Reading the interface of a minibinder against a DUF1440 protein

The binder covers a surface of helices and loops on a DUF1440 domain-containing protein from Oxalobacteraceae, where arginines and acidic residues lie among leucines and aromatic side chains. The binder itself is a helical miniprotein of 82 residues. All structures and outcomes here come from computed predictions of the interface, with no affinity measured.

Target sequence: MKAFPLALRHGALSGSLASILSAAALAACGKRETGSMFAAVNAISHWLWGDRAALRDEPSFRHTALGYAIHHASGMFWGVLFERYVSRILDRKKVAPTLAAAAGATAVACFVDYQLTPHRLQPGYEMRLSRPALLLVYGAFGAGLAAGAWWLRRR

Starting binder: MSKKDKNNPFYFFFYKVEQEDEAENSPEGLRAFLADADNREEIAENIKDYPEYDMSEETRKRKLKLIERIKKEVRAELAALQ

Co-folded model of the target and the binder:
Amino acid sequence: MKAFPLALRHGALSGSLASILSAAALAACGKRETGSMFAAVNAISHWLWGDRAALRDEPSFRHTALGYAIHHASGMFWGVLFERYVSRILDRKKVAPTLAAAAGATAVACFVDYQLTPHRLQPGYEMRLSRPALLLVYGAFGAGLAAGAWWLRRR
Amino acid sequence: MSKKDKNNPFYFFFYKVEQEDEAENSPEGLRAFLADADNREEIAENIKDYPEYDMSEETRKRKLKLIERIKKEVRAELAALQ
């Protein structure tokens, strides 16, 4: 297990890449499925404002900035857990184990988000996006975790 | 308001969020939300008349269910304010 201060530093980077890539997927899928590149991120702000946020298609501080802040913080949380608990696999510096670890961490995050988390604290964008779109979003998240873990071990 | 509030990098952000929150939760804001929701519902119900929207049938059904649930919640909130 990686020491906690180091897991924070490395997990914050991997989690940030996961957050950025998944946010790009949220924007693309949101544009395709709802006409708004902001709708999916706005829906995340339902943590603060209730499910009305899921119908907000326009950018705002209240919905878009706060929705993204929640999204990015959540991604960093999972990135820290990822680096804390699977660093030995990632330290092998091999592509297949790194992708498998990232896919596994992503599957755990998805399971927790929707099976163990009350509605108010779920991501929210599932109210607007189809299930194939959700697969793309979580796939982008996992790719970000893998990319971050790979990049950190090449510095 | 004190000058130290202007040293907070989030000062403008929280001020703007608070103003938007007050506006959106007023009776006028709730009625405006319902009017916008009615328009979105009409578009989704009659999607064939709005070819500029590339909305899948799954997305349309999800949007209609979401709009209906949220309109019910907002109507209840507005009634409680009266």

Each trial alters the best design so far, and substitutions always refer to the binder.

In helix 2, binder Asn25 hydrogen-bonds to target Arg52. What does N25D do?

Prediction: It comes out behind. Asp25 forms salt bridges with target Arg52 and Arg62, but binder Glu24 loses a backbone hydrogen bond to that Arg52, and binder Val17 leaves target Trp49. These losses may outweigh the added attraction.

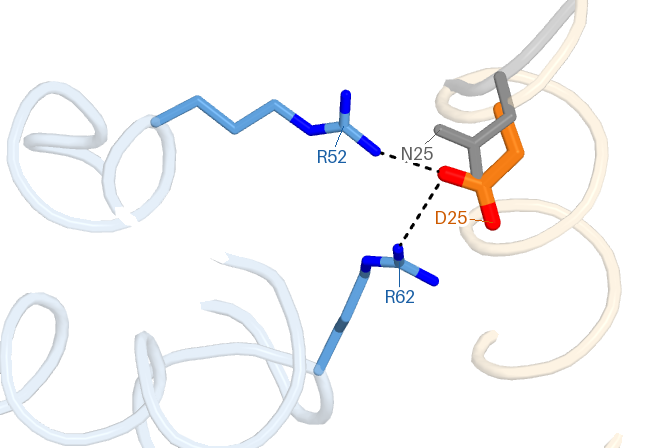
N25D beside target Arg52 and Arg62, with the old side chain gray, the new one orange and target residues blue. These views use one predicted model apiece and draw its polar contacts as dashes; the description keeps to bonds found in a majority of the models.

Binder Lys63, in helix 4, lies near the similarly charged target Arg128. How does K63H fare?

Prediction: K63H is expected to enhance affinity and is carried forward. The histidine only grazes target Leu55 and Arg128, while binder Arg40 gains packing against that leucine. A mostly neutral side chain probably relieves repulsion.

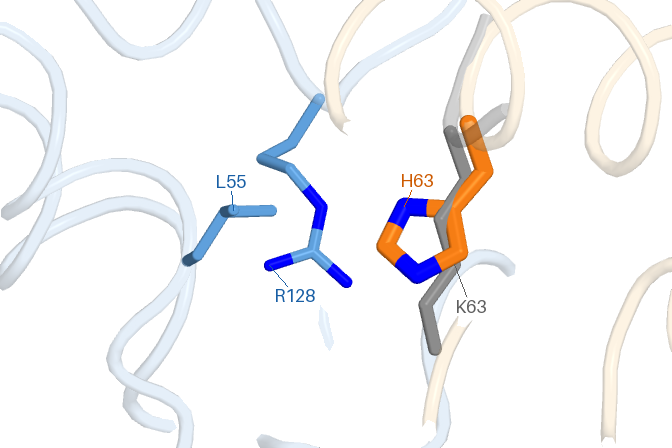
K63H with target Leu55 and Arg128.

Binder Glu20, in helix 2, makes only light contact with target Arg62. What follows from E20Y?

Prediction: Binding is predicted to weaken greatly. Tyr20 rests against target Phe61 and Arg62, but binder Val17 and Asp21 lose their respective packing on those residues. The bulky ring may displace its neighbors.

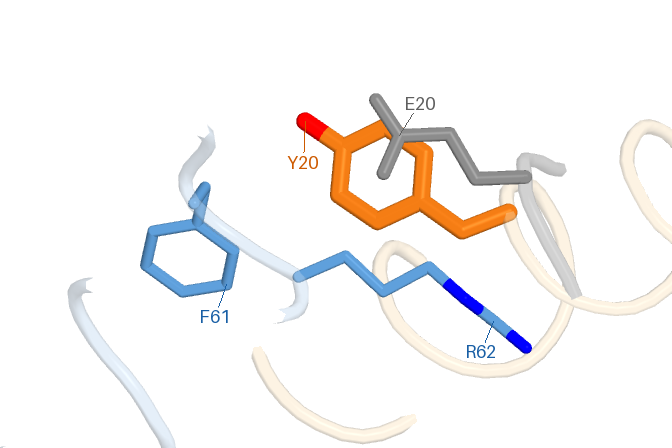
E20Y with target Phe61 and Arg62.

In helix 4, binder Thr59 brushes target Glu33, and binder Arg62 hydrogen-bonds to the backbone of target Leu129. What happens with T59Y and R62K together?

Prediction: The pair comes out ahead, and both are kept. Tyr59 hydrogen-bonds to the target backbone at Arg128. Lys62 does so at Glu126 and Leu129 and also lies against target Met127. Either substitution could be anchoring the helix.

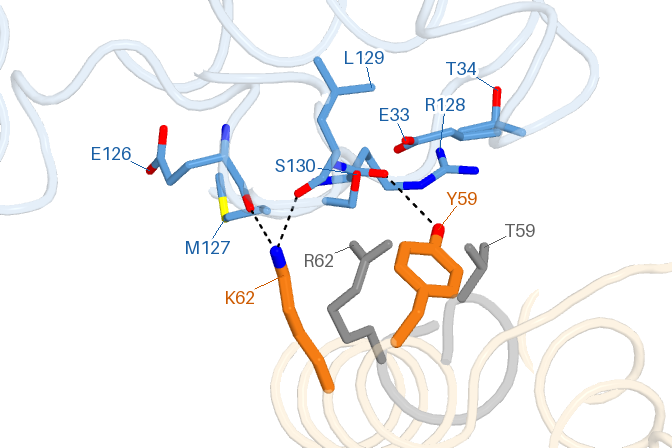
T59Y and R62K with target Glu33, Glu126, Met127, Arg128 and Leu129.

Binder Tyr59 now bonds to the backbone of target Arg128. What if Y59T restores the threonine?

Prediction: The reversal is predicted to be tolerated. Thr59 merely skims target Glu33 and Arg128 through Ser130, while binder Glu58 gains a salt bridge to target Arg131. This suggests that R62K supplies most of the preceding gain. The best design so far keeps Tyr59.

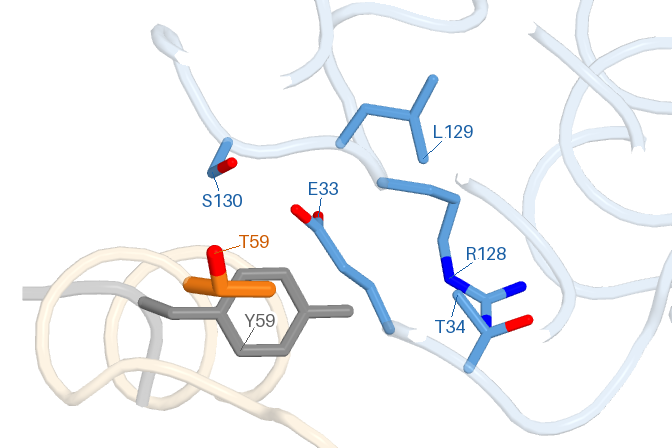
Y59T with target Glu33, Thr34, Arg128, Leu129 and Ser130.

Binder Phe13, in helix 2, covers target Phe61, Ala65 and Leu66. How does F13K compare?

Prediction: It comes out about level, and Phe13 stays. Lys13 retains only target Phe61, and some nearby contacts lapse. Binder Phe14, however, now meets target Phe61 and Leu66, which may compensate for the missing ring.

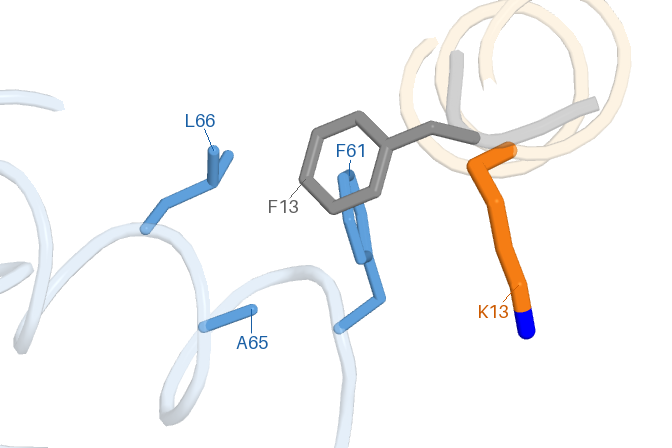
F13K with target Phe61, Ala65 and Leu66.

Binder Arg40, in helix 3, packs against target Leu55 and hydrogen-bonds to its backbone. It also forms a salt bridge with target Asp57 and sits near target Arg128. What does R40Q bring?

Prediction: R40Q is predicted to be advantageous and is retained. Gln40 keeps only the backbone hydrogen bond, and binder Tyr53 gains contact with target Thr34 and Gly35. Removing positive charge near target Arg128 plausibly matters more than the lost salt bridge.

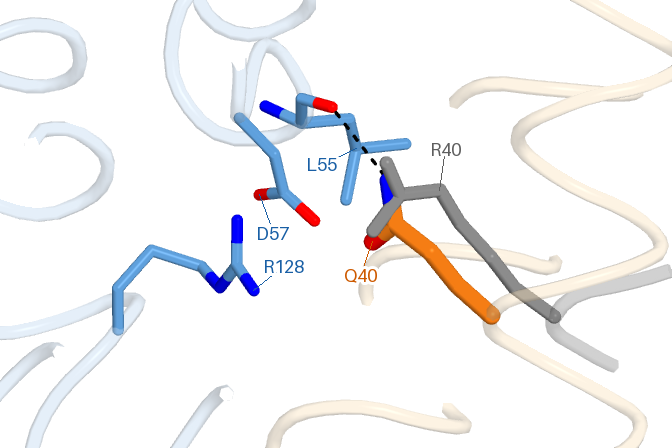
R40Q with target Leu55, Asp57 and Arg128.

Binder Lys16 leans on target Phe61, while binder Asp36, in helix 3, is close to another acid, target Asp57. What is the effect of K16I with D36V?

Prediction: Together they are expected to reduce affinity. Ile16 has no lasting target contact, Val36 hardly reaches target Leu55 and Arg56, and binder Phe13 and Val17 lose some packing. Loosening helix 2 may cost more than easing repulsion returns, though neither substitution is isolated.

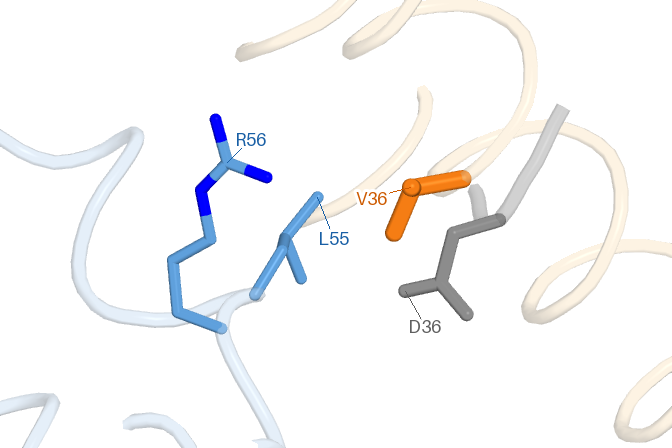
D36V with target Leu55 and Arg56.

Binder Glu20 now nestles against target Ser60, Phe61 and Arg62, hydrogen-bonding to the backbone of the latter two. Binder Asn25 lightly touches target Arg52 and Arg62. Where do E20H and N25Y leave the design?

Prediction: It falls behind. His20 keeps only packing on target Arg62, and Tyr25 lies against target Arg52. The missing backbone bonds are a likely cause, although the tyrosine may contribute.

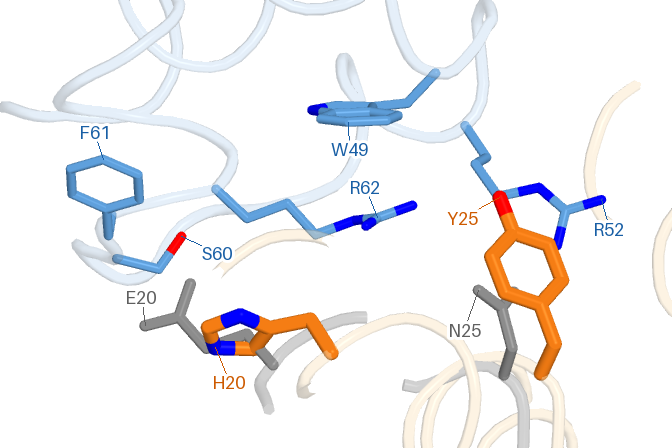
E20H and N25Y with target Arg52, Ser60, Phe61 and Arg62.

From a loop, binder Asp54 engages target Arg32 through packing, a salt bridge and a hydrogen bond between backbones. Binder Ile70, in helix 4, contacts target Asp51, Arg52 and Leu55. What about D54Y with I70V?

Prediction: The combination is predicted to be damaging. Val70 keeps the same partners, whereas Tyr54 only brushes target Arg32 and Glu33. The loop seems to lose a charged anchor.

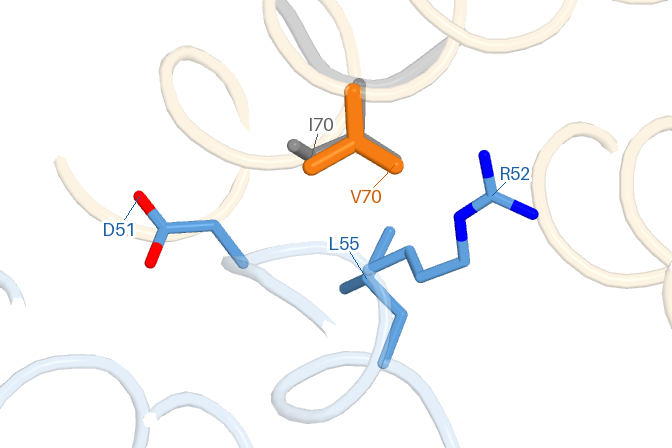
I70V with target Asp51, Arg52 and Leu55.

Binder Val17, in helix 2, sits against target Phe61, Arg62 and Leu66. How does the larger side chain of V17L fare?

Prediction: V17L is predicted to weaken binding. Leu17 touches the same residues, but binder Phe13 loses target Ala65. Perhaps the extra bulk shifts how the helix sits.

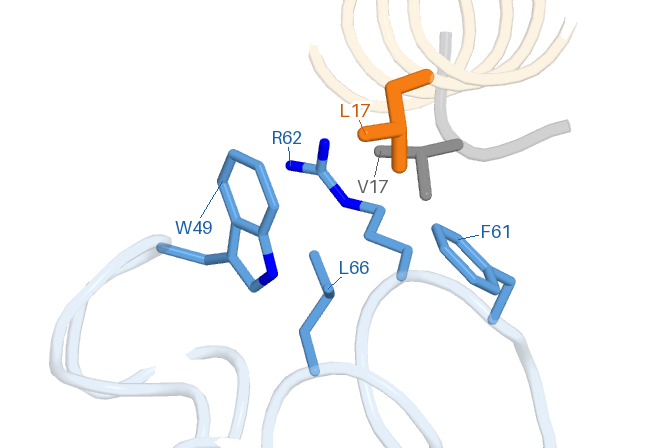
V17L with target Trp49, Phe61, Arg62 and Leu66.

Binder Phe13 lies on target Phe61, Ala65 and Leu66, and binder Phe33, in helix 3, on target Arg52, Leu55 and Arg56. What happens when F13Y and F33Y give each ring a hydroxyl?

Prediction: This variant comes out behind. Tyr33 keeps its packing and adds a hydrogen bond to the backbone of target Arg52, while Tyr13 loses target Ala65. Shielding either hydroxyl from water could be costly.

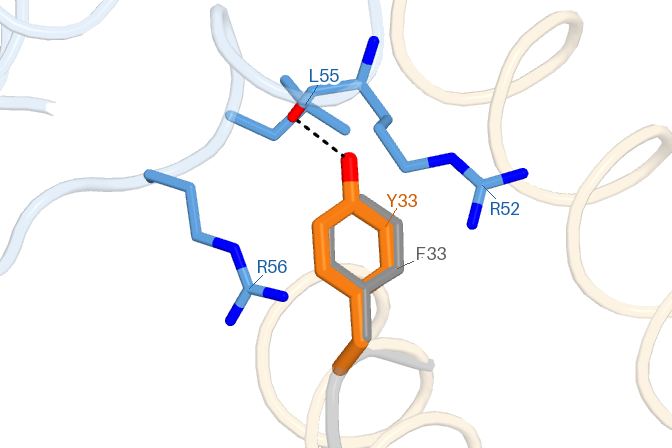
F33Y with target Arg52, Leu55 and Arg56.

Binder Ile70 still contacts target Asp51, Arg52 and Leu55. What does I70V do alone?

Prediction: Expected affinity is essentially unchanged, and Ile70 stays. Valine reaches the same partners with one carbon fewer, which points to D54Y as the source of the earlier pair's loss.

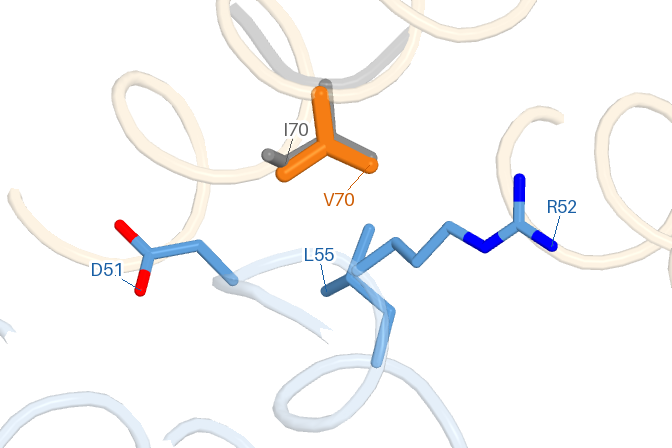
I70V with target Asp51, Arg52 and Leu55.

Binder Phe33 spans target Arg52, Leu55 and Arg56, and binder Lys62 bonds to the target backbone at Glu126 and Leu129. What comes of F33K with K62F?

Prediction: The pair is predicted to be severely damaging. Lys33 contacts only target Arg52, bringing like charges together. Phe62 rests on target Met127, but its ring cannot donate hydrogen bonds. Both repulsion and lost bonding may contribute.

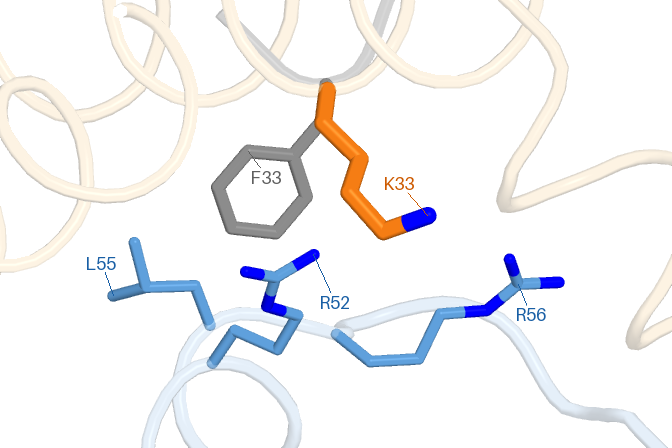
F33K with target Arg52, Leu55 and Arg56.

Binder Glu20 holds the backbone of target Phe61 and Arg62. What if E20K reverses its charge?

Prediction: E20K is expected to reduce affinity sharply. Lys20 retains only packing on target Arg62, and binder Phe13, Lys16 and Val17 all lose contacts. Lysine's charged amine cannot accept hydrogen bonds and probably sits poorly beside an arginine.

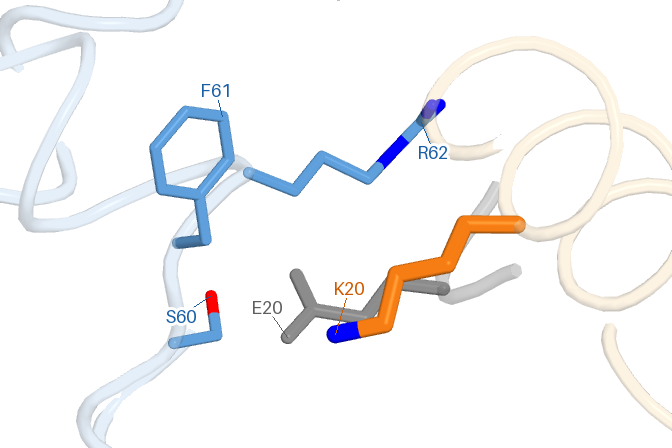
E20K with target Ser60, Phe61 and Arg62.

Binder Phe33 and Ile70 both touch target Arg52 and Leu55. How does the design respond to F33L with I70V?

Prediction: The pair is predicted to be tolerated, and the best design so far stands. Leu33 gives up target Leu55 but keeps Arg52 and Arg56, and Val70 holds its contacts. Added packing by binder Leu66 and a salt bridge from binder Glu73 to target Arg52 may make up the difference.

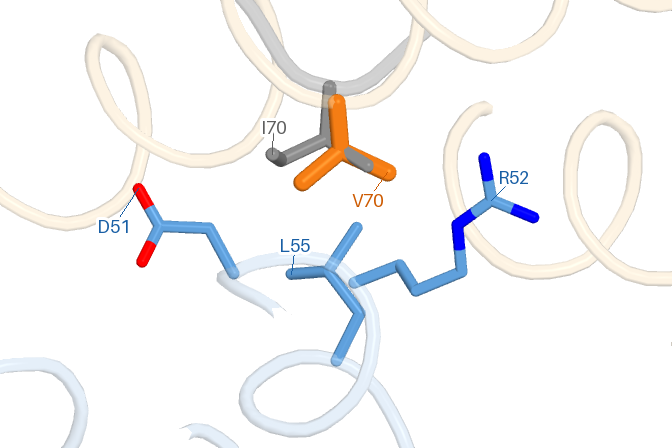
I70V with target Asp51, Arg52 and Leu55.

Binder His63 now rests against target Arg128, with binder Ile70 still on target Asp51, Arg52 and Leu55. What results from H63A with I70V?

Prediction: Binding is predicted to weaken. Val70 keeps its partners, but Ala63 makes no consistent contact with the target. Since I70V alone is neutral, the lost histidine packing is the likelier cause.

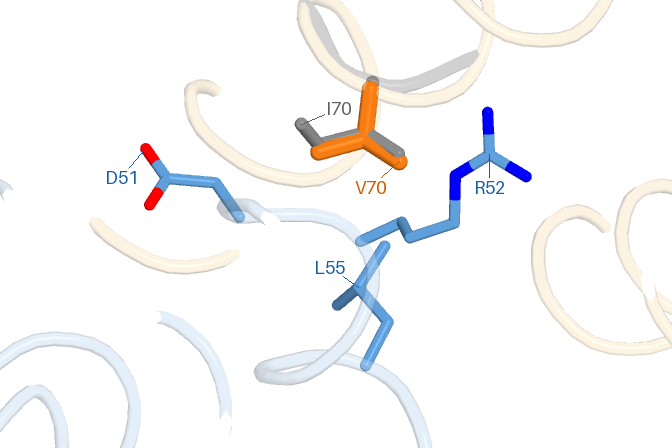
I70V with target Asp51, Arg52 and Leu55.

Binder Glu20 lies along target Ser60, Phe61 and Arg62. What happens when E20Q keeps its shape and removes its charge?

Prediction: E20Q comes out behind. Gln20 still touches target Arg62 and bonds to its backbone, but releases target Ser60 and Phe61. A carboxylate, with two accepting oxygens and a negative charge, appears to suit this site better than an amide.

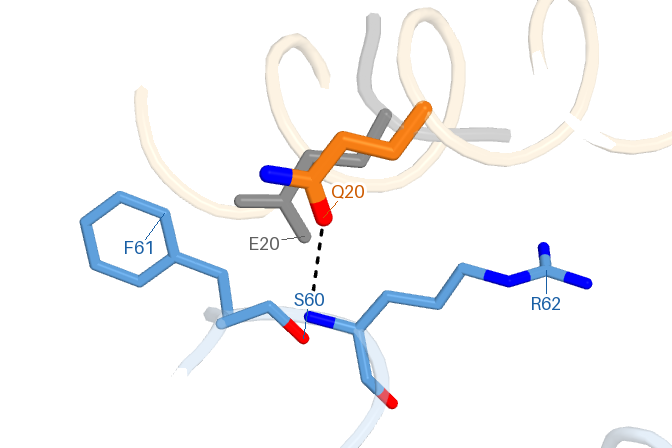
E20Q with target Ser60, Phe61 and Arg62.

The best design overall carries R40Q, T59Y, R62K and K63H. It comes out far ahead of the start in the prediction, and its interface is modelled with confidence.

Final binder: MSKKDKNNPFYFFFYKVEQEDEAENSPEGLRAFLADADNQEEIAENIKDYPEYDMSEEYRKKHLKLIERIKKEVRAELAALQ

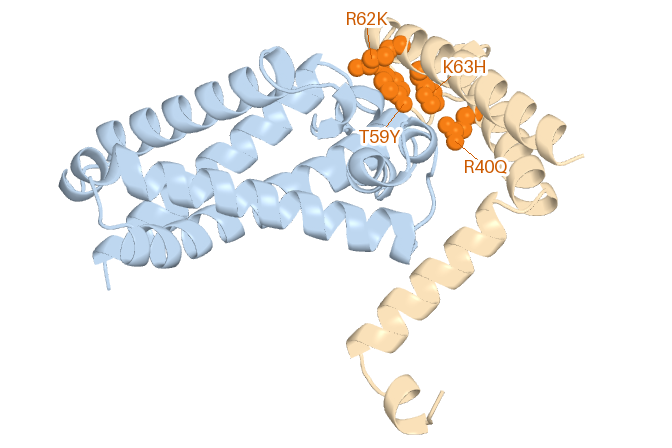
The final complex, with the target pale blue, the binder pale orange and side chains that differ from the start as orange spheres.

On binder helix 2, the predictions favor glutamate at position 20, bonded to the backbone of target Phe61 and Arg62, over tyrosine, lysine or glutamine, and probably histidine. Beside it they prefer a compact valine to leucine at 17, while position 13 accepts lysine. Binder position 33 appears to suit a nonpolar side chain, phenylalanine or leucine, and loop position 54 an aspartate facing target Arg32.

Around target Arg128, the predictions favor neutral binder residues that still make contact, glutamine at 40 and histidine at 63, with lysine at 62 bonding to the nearby target backbone. Binder positions 59 and 70 allow smaller side chains. The predictions argue against positive charge at binder positions 20, 40 and 63, and against adding a salt bridge or extra bulk at the expense of neighboring contacts.